Antibody variants against a four helix bundle protein from the Patescibacteria group

Target sequence: MTKDKWHKMSLAQQMGNIGSEVYRLINSKEKGDSKSAQSSFIRALELIDLTIEDKRWKGRLFEILRLREIICNFYLDKNVYNVSVENLNKYFIPFALISNQRILQ

Starting antibody Fv, numbered sequentially along each chain: VH: EVQLVESGAEVKKPGASVKVSCKASGYTFTTGFLTWVRQAPGQGLEWMGWISPYRGITNYAQRLQGRVTMTTDTSTSTAYMELRSLRSDDTAVYYCARLPNPFLADNPKVKYPWGQGTLVTVSS VL: DIQMTQSPSSLSASVGDRVTITCRASQSVDDFLNWYQQKPGKAPKLLISAASNLRSGVPSRFSGSGSGTDFTLTISSLQPDDFATYYCQQSSDRSITFGQGTKLEIK

This is the structural model for those sequences.
């Protein structure tokens, strides 16, 4: 994913794609598939870092950086393996719904 | 053990600057925010701002805009708060803190420490 | 900025009393509200996160409730160690704010 292509997407589209990688990370960890978990984590961070670099979201960086902390703590810090799928869904579902509405239109 | 350790007390004259350090240990320094909070004698807690060590992204309290700069050095896991053009009403204890992320707050084992506080006295 | 108003500003209570401290936000903060205890000369100590989550090592006599704009910290049976100042703090907004504090004194 190029920076230019990513920065043409809406925030909802960017978050929808990040959320897809986070769901793959969750599923891979539950299955004990450490290779897929690592790959999904790396991709999720790459995408969210591209979102952080998008100057349009300067006023939204507080919430975006909180999401990055959640993803990092889920993968890197074993003390937060208990971050629930429900908590992550609460964060991503609004963005995914907006993105899907645009696709359907 | 998750810890935040601040630099020692300082005495300053009005118009000077102060830079307080906060060394973090026991967690991955780049994954969360560090928040600066001050408390004047006999007063409540006043939020000054936060910094994400990831790319040094900051947000400052409006009344401190232009006078405060927050930075980090990730190689030493240290945050810094600089307050310029000091006035007597800047006399306070300055804390660094790791405040809860609401989406991680249901895990009681995650630690959110405060530094021990740094007394800055501004007097002529 | 979201204003956080605590009630009461101070109160006197006896060991064994049930104590209730309230915090009201000027707009909804969902459950993004924390409670701290501070003793003189010490840094604040996090008691409760996300309105109701008791932190590890905090006695079970402490509890938190509420969501939106109205929140309560309760101490079910006051102990001598509980005489301190208590602060609520919201983190719903990027500009973090604290309540003005509630000083709990021994009667």
């Amino acid at each position: 994913m190029t920076k230019d292509k990513w920065h043409k997407m809406s925030l909802a589209q960017q978050m929808g794609n990040i959320g897809s990688e986070v769901y793959r990370l969750i599923n891979s960890k539950e299955k004990g598939d450490s290779k897929s978990a690592q790959s999904s984590f790396i991709r999720a961070l790459e995408l969210i870092d591209l979102t952080i670099e998008d100057k349009r979201w300067k006023g939204r960086l507080f919430e975006i950086l909180r999401l990055r902390e959640i993803i990092c703590n889920f993968y890197l810090d074993k003390n937060v393996y208990n971050v629930s799928v429900e908590n992550l869904n609460k964060y991503f579902i609004p963005f995914a719904l907006i993105s899907n509405q645009r696709i359907l239109q | 053990e998750v810890q935040l350790v601040e630099s020692g007390a300082e005495v300053k004259k009005p118009g000077a600057s102060v830079k307080v350090s906060c060394k973090a240990s026991g967690y991955t320094f780049t994954t969360g925010f560090l928040t600066w909070v001050r408390q004047a004698p006999g007063q409540g807690l006043e939020w000054m701002g936060w910094i994400s060590p990831y790319r040094g992204i900051t947000n400052y309290a409006q009344r401190l805009q232009g006078r405060v700069t927050m930075t980090t050095d990730t190689s030493t896991s240290t945050a810094y708060m600089e307050l310029r053009s000091l006035r007597s009403d800047d006399t306070a204890v300055y804390y660094c803190a790791r405040l809860p992320n609401p989406f991680l707050a249901d895990n009681p084992k995650v630690k959110y420490p405060w530094g021990q506080g740094t007394l800055v006295t501004v007097s002529s | 900025d979201i204003q956080m108003t605590q009630s009461p500003s101070s109160l006197s209570a006896s060991v064994g009393d049930r104590v209730t401290i309230t915090c009201r936000a000027s707009q909804s903060v969902d459950d993004f509200l924390n409670w701290y205890q501070q003793k003189p000369g010490k840094a604040p100590k996090l008691l409760i996160s996300a309105a109701s989550n008791l932190r590890s090592g905090v006695p079970s006599r402490f509890s938190g409730s509420g969501s939106g704009t109205d929140f309560t910290l309760t101490i079910s049976s006051l102990q001598p160690d509980d005489f301190a100042t208590y602060y609520c703090q919201q983190s719903s907004d990027r500009s973090i704010t604290f309540g003005q504090g509630t000083k709990l004194e021994i009667k």

All structures and binding outcomes here were predicted by computation, and none was measured in an experiment.

The first variant introduced heavy-chain G32S into the starting design, and predicted affinity rose. The glycine in CDR-H1 had only grazed target E69, whereas serine hydrogen-bonded to target N73. Nearby, heavy-chain F33 gained packing and a backbone hydrogen bond with E69, heavy-chain R98 lost its salt bridge to E69, and heavy-chain Y54 moved its hydrogen bond from target D49 to E53. A small hydroxyl side chain probably suited the N73 amide without crowding the loop. This variant became the reference, the design on which further swaps were made.

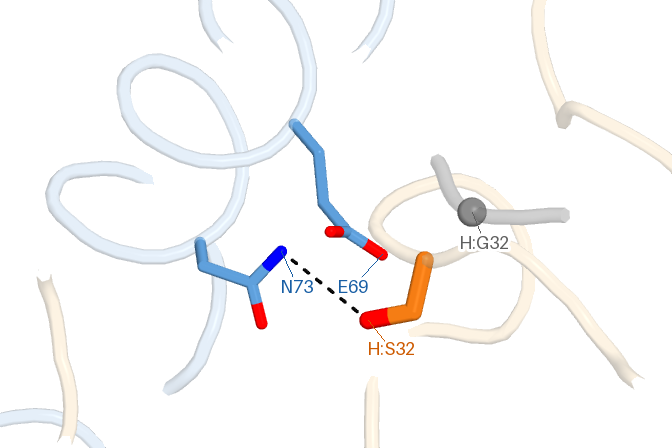
Heavy-chain G32S near target E69 and N73, with the old side chain gray, the new one orange and target residues blue. In every panel, a dashed line is a polar contact in that particular model; only those that persist from model to model count as bonds in the text.

With heavy-chain F33L/W50F, the predicted effect was strongly negative. L33 still lay against target F62 and L65 and kept the backbone bond to E69, but its packing moved from E69 to R66. F50, in CDR-H2, met F62 and L65 as the tryptophan had. Since most contacts survived, the smaller side chains may simply have covered this hydrophobic patch less fully, though neither swap could be blamed separately.

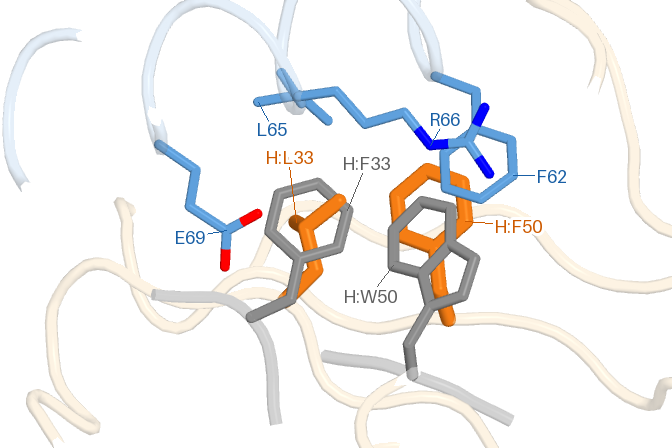
Heavy-chain F33L/W50F with target F62, L65, R66 and E69.

Heavy-chain F33R alone sent predicted affinity sharply down, and no reliable bound arrangement emerged. Phenylalanine had rested on target F62, L65 and E69. Arginine might have paired with the glutamate, but it probably made a poor substitute for a ring on a largely nonpolar surface close to target R66.

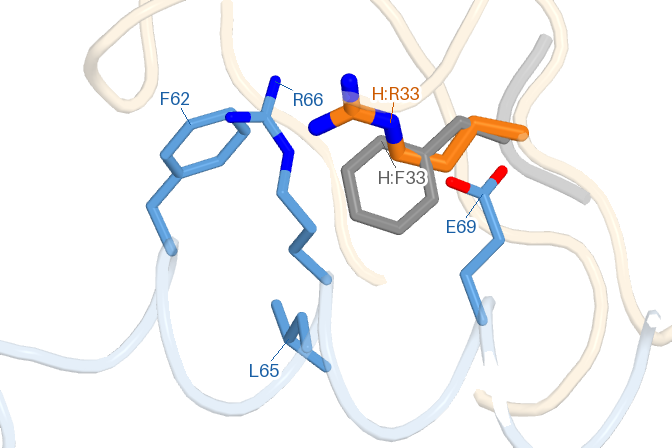
Heavy-chain F33R overlaid on the reference pose, with target F62, L65, R66 and E69.

For heavy-chain G26V/F33L/V110I, predicted affinity fell a long way. V26 lost the glycine's backbone hydrogen bond to target N79, and L33 kept F62 and L65 but let go of E69. In CDR-H3, I110 only skimmed target D77, where valine had packed against V80. The bond from heavy-chain S32 to N73 also disappeared. Heavy-chain Y27 gained contacts with target N73 and L76, apparently too little to offset these scattered losses.

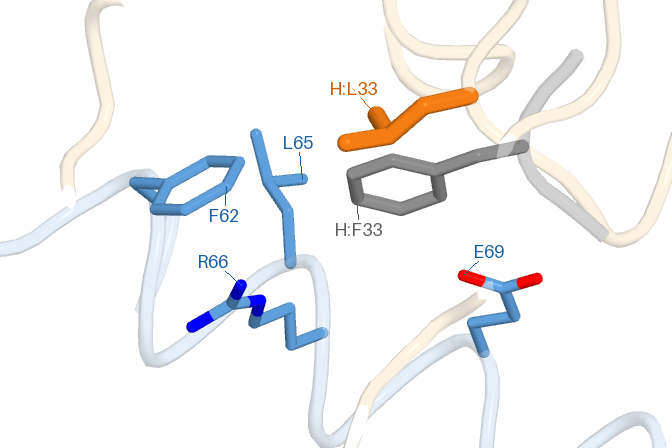
Heavy-chain F33L with target F62, L65, R66 and E69.

Combining heavy-chain Y54A/I57L with light-chain D93F had a large negative predicted effect. In CDR-H2, Y54 had spread across target D49, I52, L65 and R68 and hydrogen-bonded to E53, while alanine hardly reached R68. L57 retained target L65 but lost L61. Light-chain F93 found new packing on target R66 and Y91. Removing the broad tyrosine contact was the likeliest cost, although it was not tested alone.

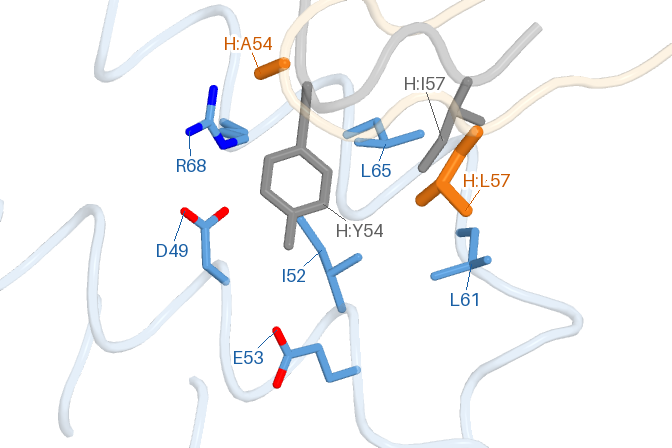
Heavy-chain Y54A/I57L with target D49, I52, E53, L61, L65 and R68.

The variant carrying heavy-chain G26Y/N101G and light-chain S91N showed a steep fall in predicted affinity and could not be placed confidently. In the reference, N101 of CDR-H3 hydrogen-bonded to target E69 and packed against I70, which glycine had no side chain to do. Heavy-chain G26 and light-chain S91 had bonded through their backbones to target N79 and R66, respectively, so larger residues may have disturbed those loops.

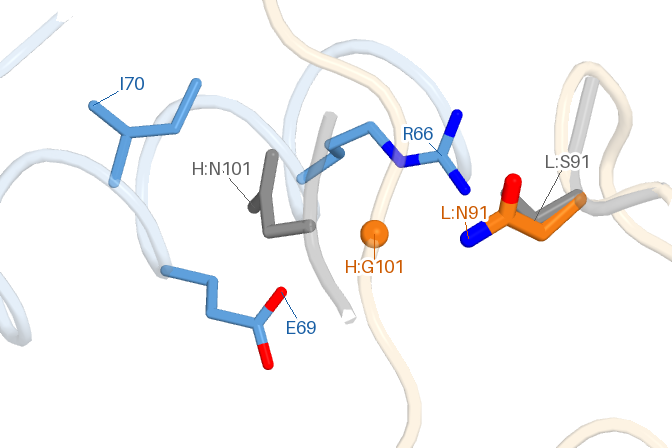
Heavy-chain N101G and light-chain S91N overlaid on the reference pose, with target R66, E69 and I70.

When heavy-chain S32D was paired with light-chain S91D, the predicted effect was markedly negative, again without a trustworthy complex. The serines had held target N73 and R66, respectively. Aspartate at heavy-chain 32 would have put a negative charge near target E69, a plausible source of repulsion, but the light-chain swap could also have contributed.

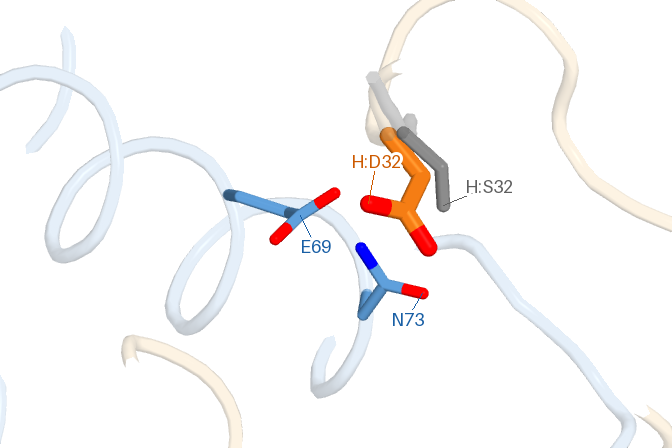
Heavy-chain S32D overlaid on the reference pose, with target E69 and N73.

Heavy-chain T31S/R55K together with light-chain R94S raised predicted affinity. S31 stayed against target C72 but gave up the threonine's packing on L76 and backbone bond to N73. K55 preserved the salt bridge to target E53, and S94 in CDR-L3 still touched F62. The contacts did not explain the gain. Removing a light-chain positive charge near an arginine-rich stretch of the target may have helped. All three swaps entered the reference.

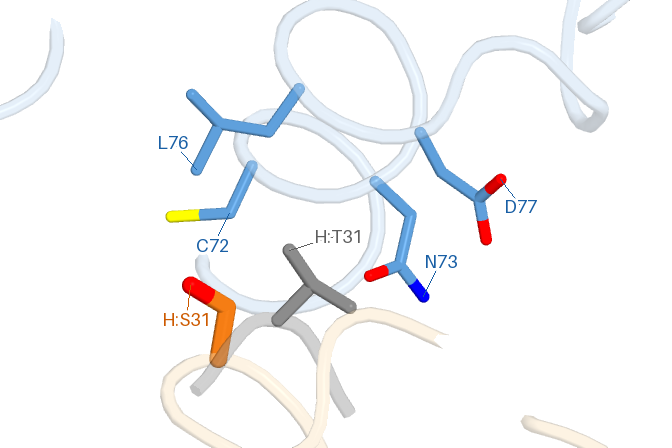
Heavy-chain T31S with target C72, N73, L76 and D77.

Adding heavy-chain L104F and light-chain S94F lowered predicted affinity greatly. L104, in CDR-H3, had packed on target I70, and S94 on F62. Both swaps added aromatic bulk at existing contacts, but the modelled complex was too uncertain to show which ring fitted badly.

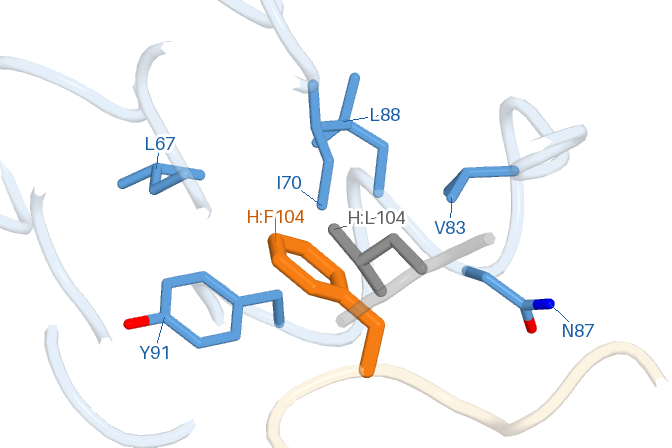
Heavy-chain L104F with target L67, I70, V83, N87, L88 and Y91.

The single swap heavy-chain G26E had a strongly negative predicted effect. Glycine now only brushed target N79, and glutamate found no lasting partner. The antibody shifted, with heavy-chain S31 leaving target C72 and heavy-chain V110 meeting Y81. As valine and tyrosine here had also appeared in poorer variants, glycine may have mattered for the shape of CDR-H1 more than for direct contact.

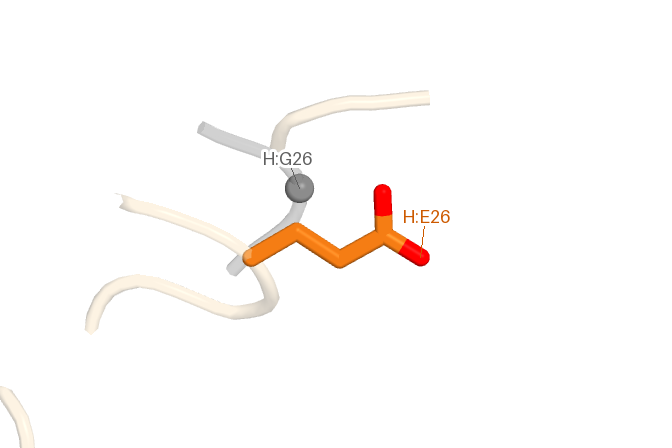
Heavy-chain G26E, with the earlier binder overlaid on the new pose and no target residue near enough to draw.

After heavy-chain F33W, predicted affinity dropped sharply and the binding position became uncertain. F33 had nestled among target F62, L65, R66 and E69, with its backbone bonded to E69. Tryptophan kept the aromatic character but was probably too large. Taken with the leucine and arginine variants, this suggested a site closely matched to phenylalanine.

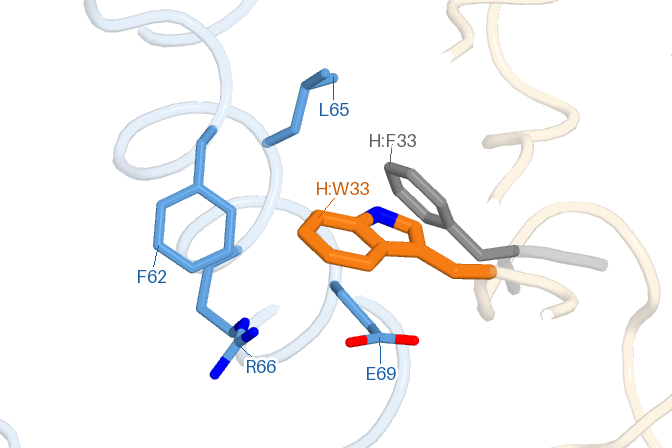
Heavy-chain F33W with target F62, L65, R66 and E69.

Tested by itself, heavy-chain N101G caused a large fall in predicted affinity and left no dependable pose. The asparagine had hydrogen-bonded to target E69 and the backbone of R66 while packing against R66 and I70. Glycine removed the amide side chain and may also have loosened CDR-H3. This swap could have been enough to account for the earlier variant that contained it.

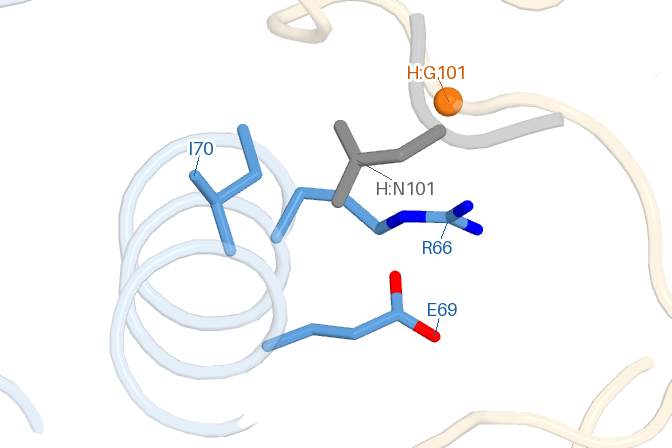
Heavy-chain N101G overlaid on the reference pose, with target R66, E69 and I70.

The predicted effect of heavy-chain W50F/P102Q with light-chain S94V was heavily negative, and the complex was poorly defined. W50 had covered target F62 and L65, P102 had rested on R66, and S94 had touched F62. A smaller ring, the loss of proline's rigidity or a branched residue beside F62 could each have upset this cluster.

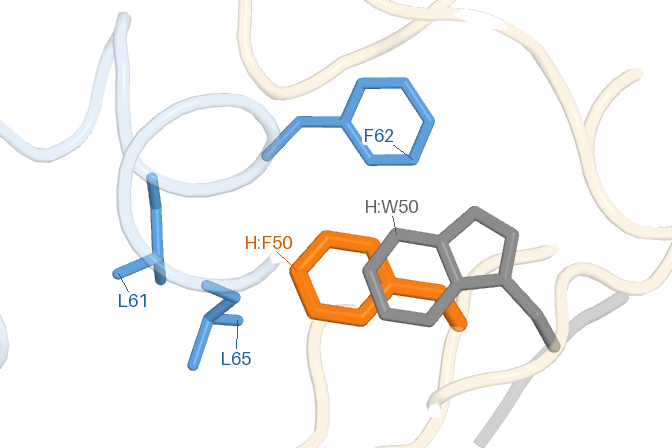
Heavy-chain W50F with target L61, F62 and L65.

Light-chain S92Y brought predicted affinity far below that of the reference. The CDR-L3 serine had made only glancing contact with target F62, yet tyrosine yielded no convincing bound structure. There may have been too little room for a ring, so a sparse contact did not necessarily mark space to fill.

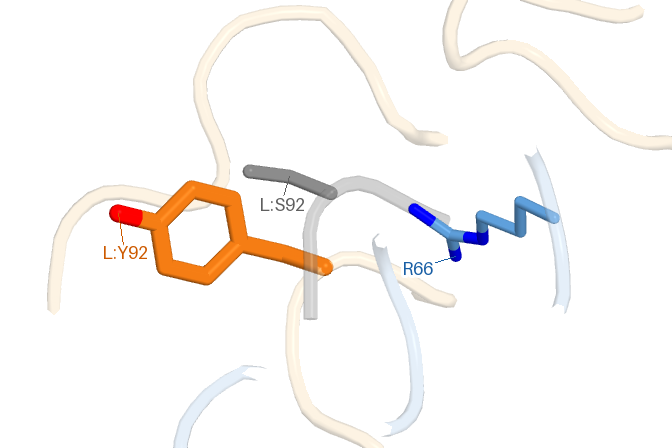
Light-chain S92Y with target R66.

For heavy-chain P102Y, the predicted effect was also large and negative, with no reliable placement on the target. Proline had packed against target R66 between the interface residues N101 and F103 of the heavy chain. Since glutamine here had also been part of a poorer variant, the proline's constraint on the loop was probably important.

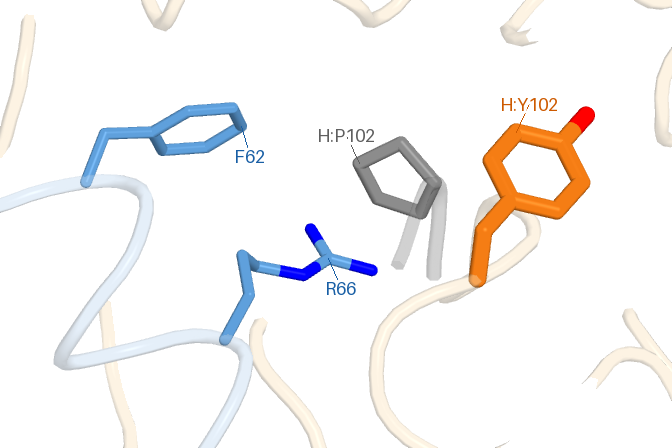
Heavy-chain P102Y overlaid on the reference pose, with target F62 and R66.

With heavy-chain T28S/L104F, predicted affinity rose. S28 kept the threonine's contact with target L76. Whereas L104 had packed only on target I70, F104 reached L67, I70, L88 and Y91, although heavy-chain W50 lost L65. The ring's fuller coverage of this hydrophobic pocket was the probable benefit, but neither swap was isolated. The result also pointed to light-chain S94F as the likelier problem in the earlier L104F variant. Both heavy-chain swaps were carried into the reference.

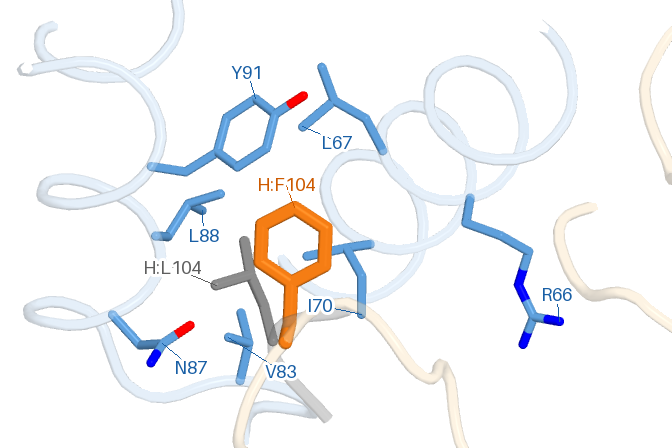
Heavy-chain L104F with target R66, L67, I70, V83, N87, L88 and Y91.

Heavy-chain S28T/S31K/S52T produced a steep decline in predicted affinity. The restored T28 had no stable contact with target L76, and K31 merely grazed E69, C72 and N73 where serine had packed on C72. T52 settled more closely against target L65, but the antibody shifted. Heavy-chain S32 lost its bond to N73, and F33 lost L65 and R66. The long lysine may have displaced CDR-H1, though the other swaps could have shared in this.

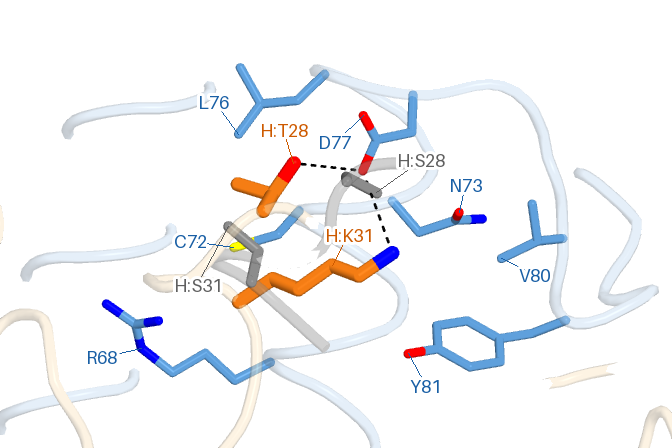
Heavy-chain S31K and S28T with target R68, C72, N73, L76, D77, V80 and Y81.

The best design overall carried heavy-chain T28S/T31S/G32S/R55K/L104F and light-chain R94S. Its predicted affinity was far above that of the starting design, and its interface was modelled with confidence.

Final sequence: VH: EVQLVESGAEVKKPGASVKVSCKASGYSFTSSFLTWVRQAPGQGLEWMGWISPYKGITNYAQRLQGRVTMTTDTSTSTAYMELRSLRSDDTAVYYCARLPNPFFADNPKVKYPWGQGTLVTVSS VL: DIQMTQSPSSLSASVGDRVTITCRASQSVDDFLNWYQQKPGKAPKLLISAASNLRSGVPSRFSGSGSGTDFTLTISSLQPDDFATYYCQQSSDSSITFGQGTKLEIK

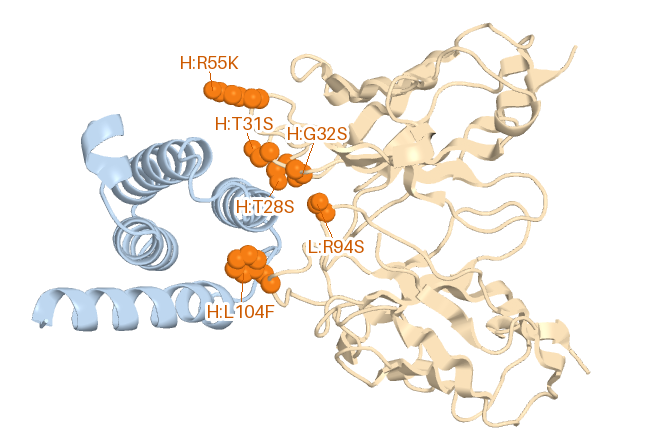
The final complex, with the target pale blue, the antibody pale orange and side chains that differ from the start shown as orange spheres.

The predictions favored an interface carried mainly by the heavy chain, with aromatics on the target's hydrophobic surfaces. Heavy-chain F33, W50 and F103 gathered around target F62, Y54 spanned I52, L65 and R68, and F104 met L67, I70, L88 and Y91. The favored polar partners were heavy-chain S32 for target N73, N101 for E69 and the R66 backbone, and a positive residue at 55 for E53. Small serines suited heavy-chain 28 and 31, beside target L76 and C72, and light-chain 94, beside F62.

Single swaps argued against replacing heavy-chain G26, F33, N101 or P102, or putting a large ring at light-chain 92. Less directly, combined swaps argued against shrinking heavy-chain W50 or Y54, placing a charge at heavy-chain 31 or 32, or making light-chain 94 hydrophobic.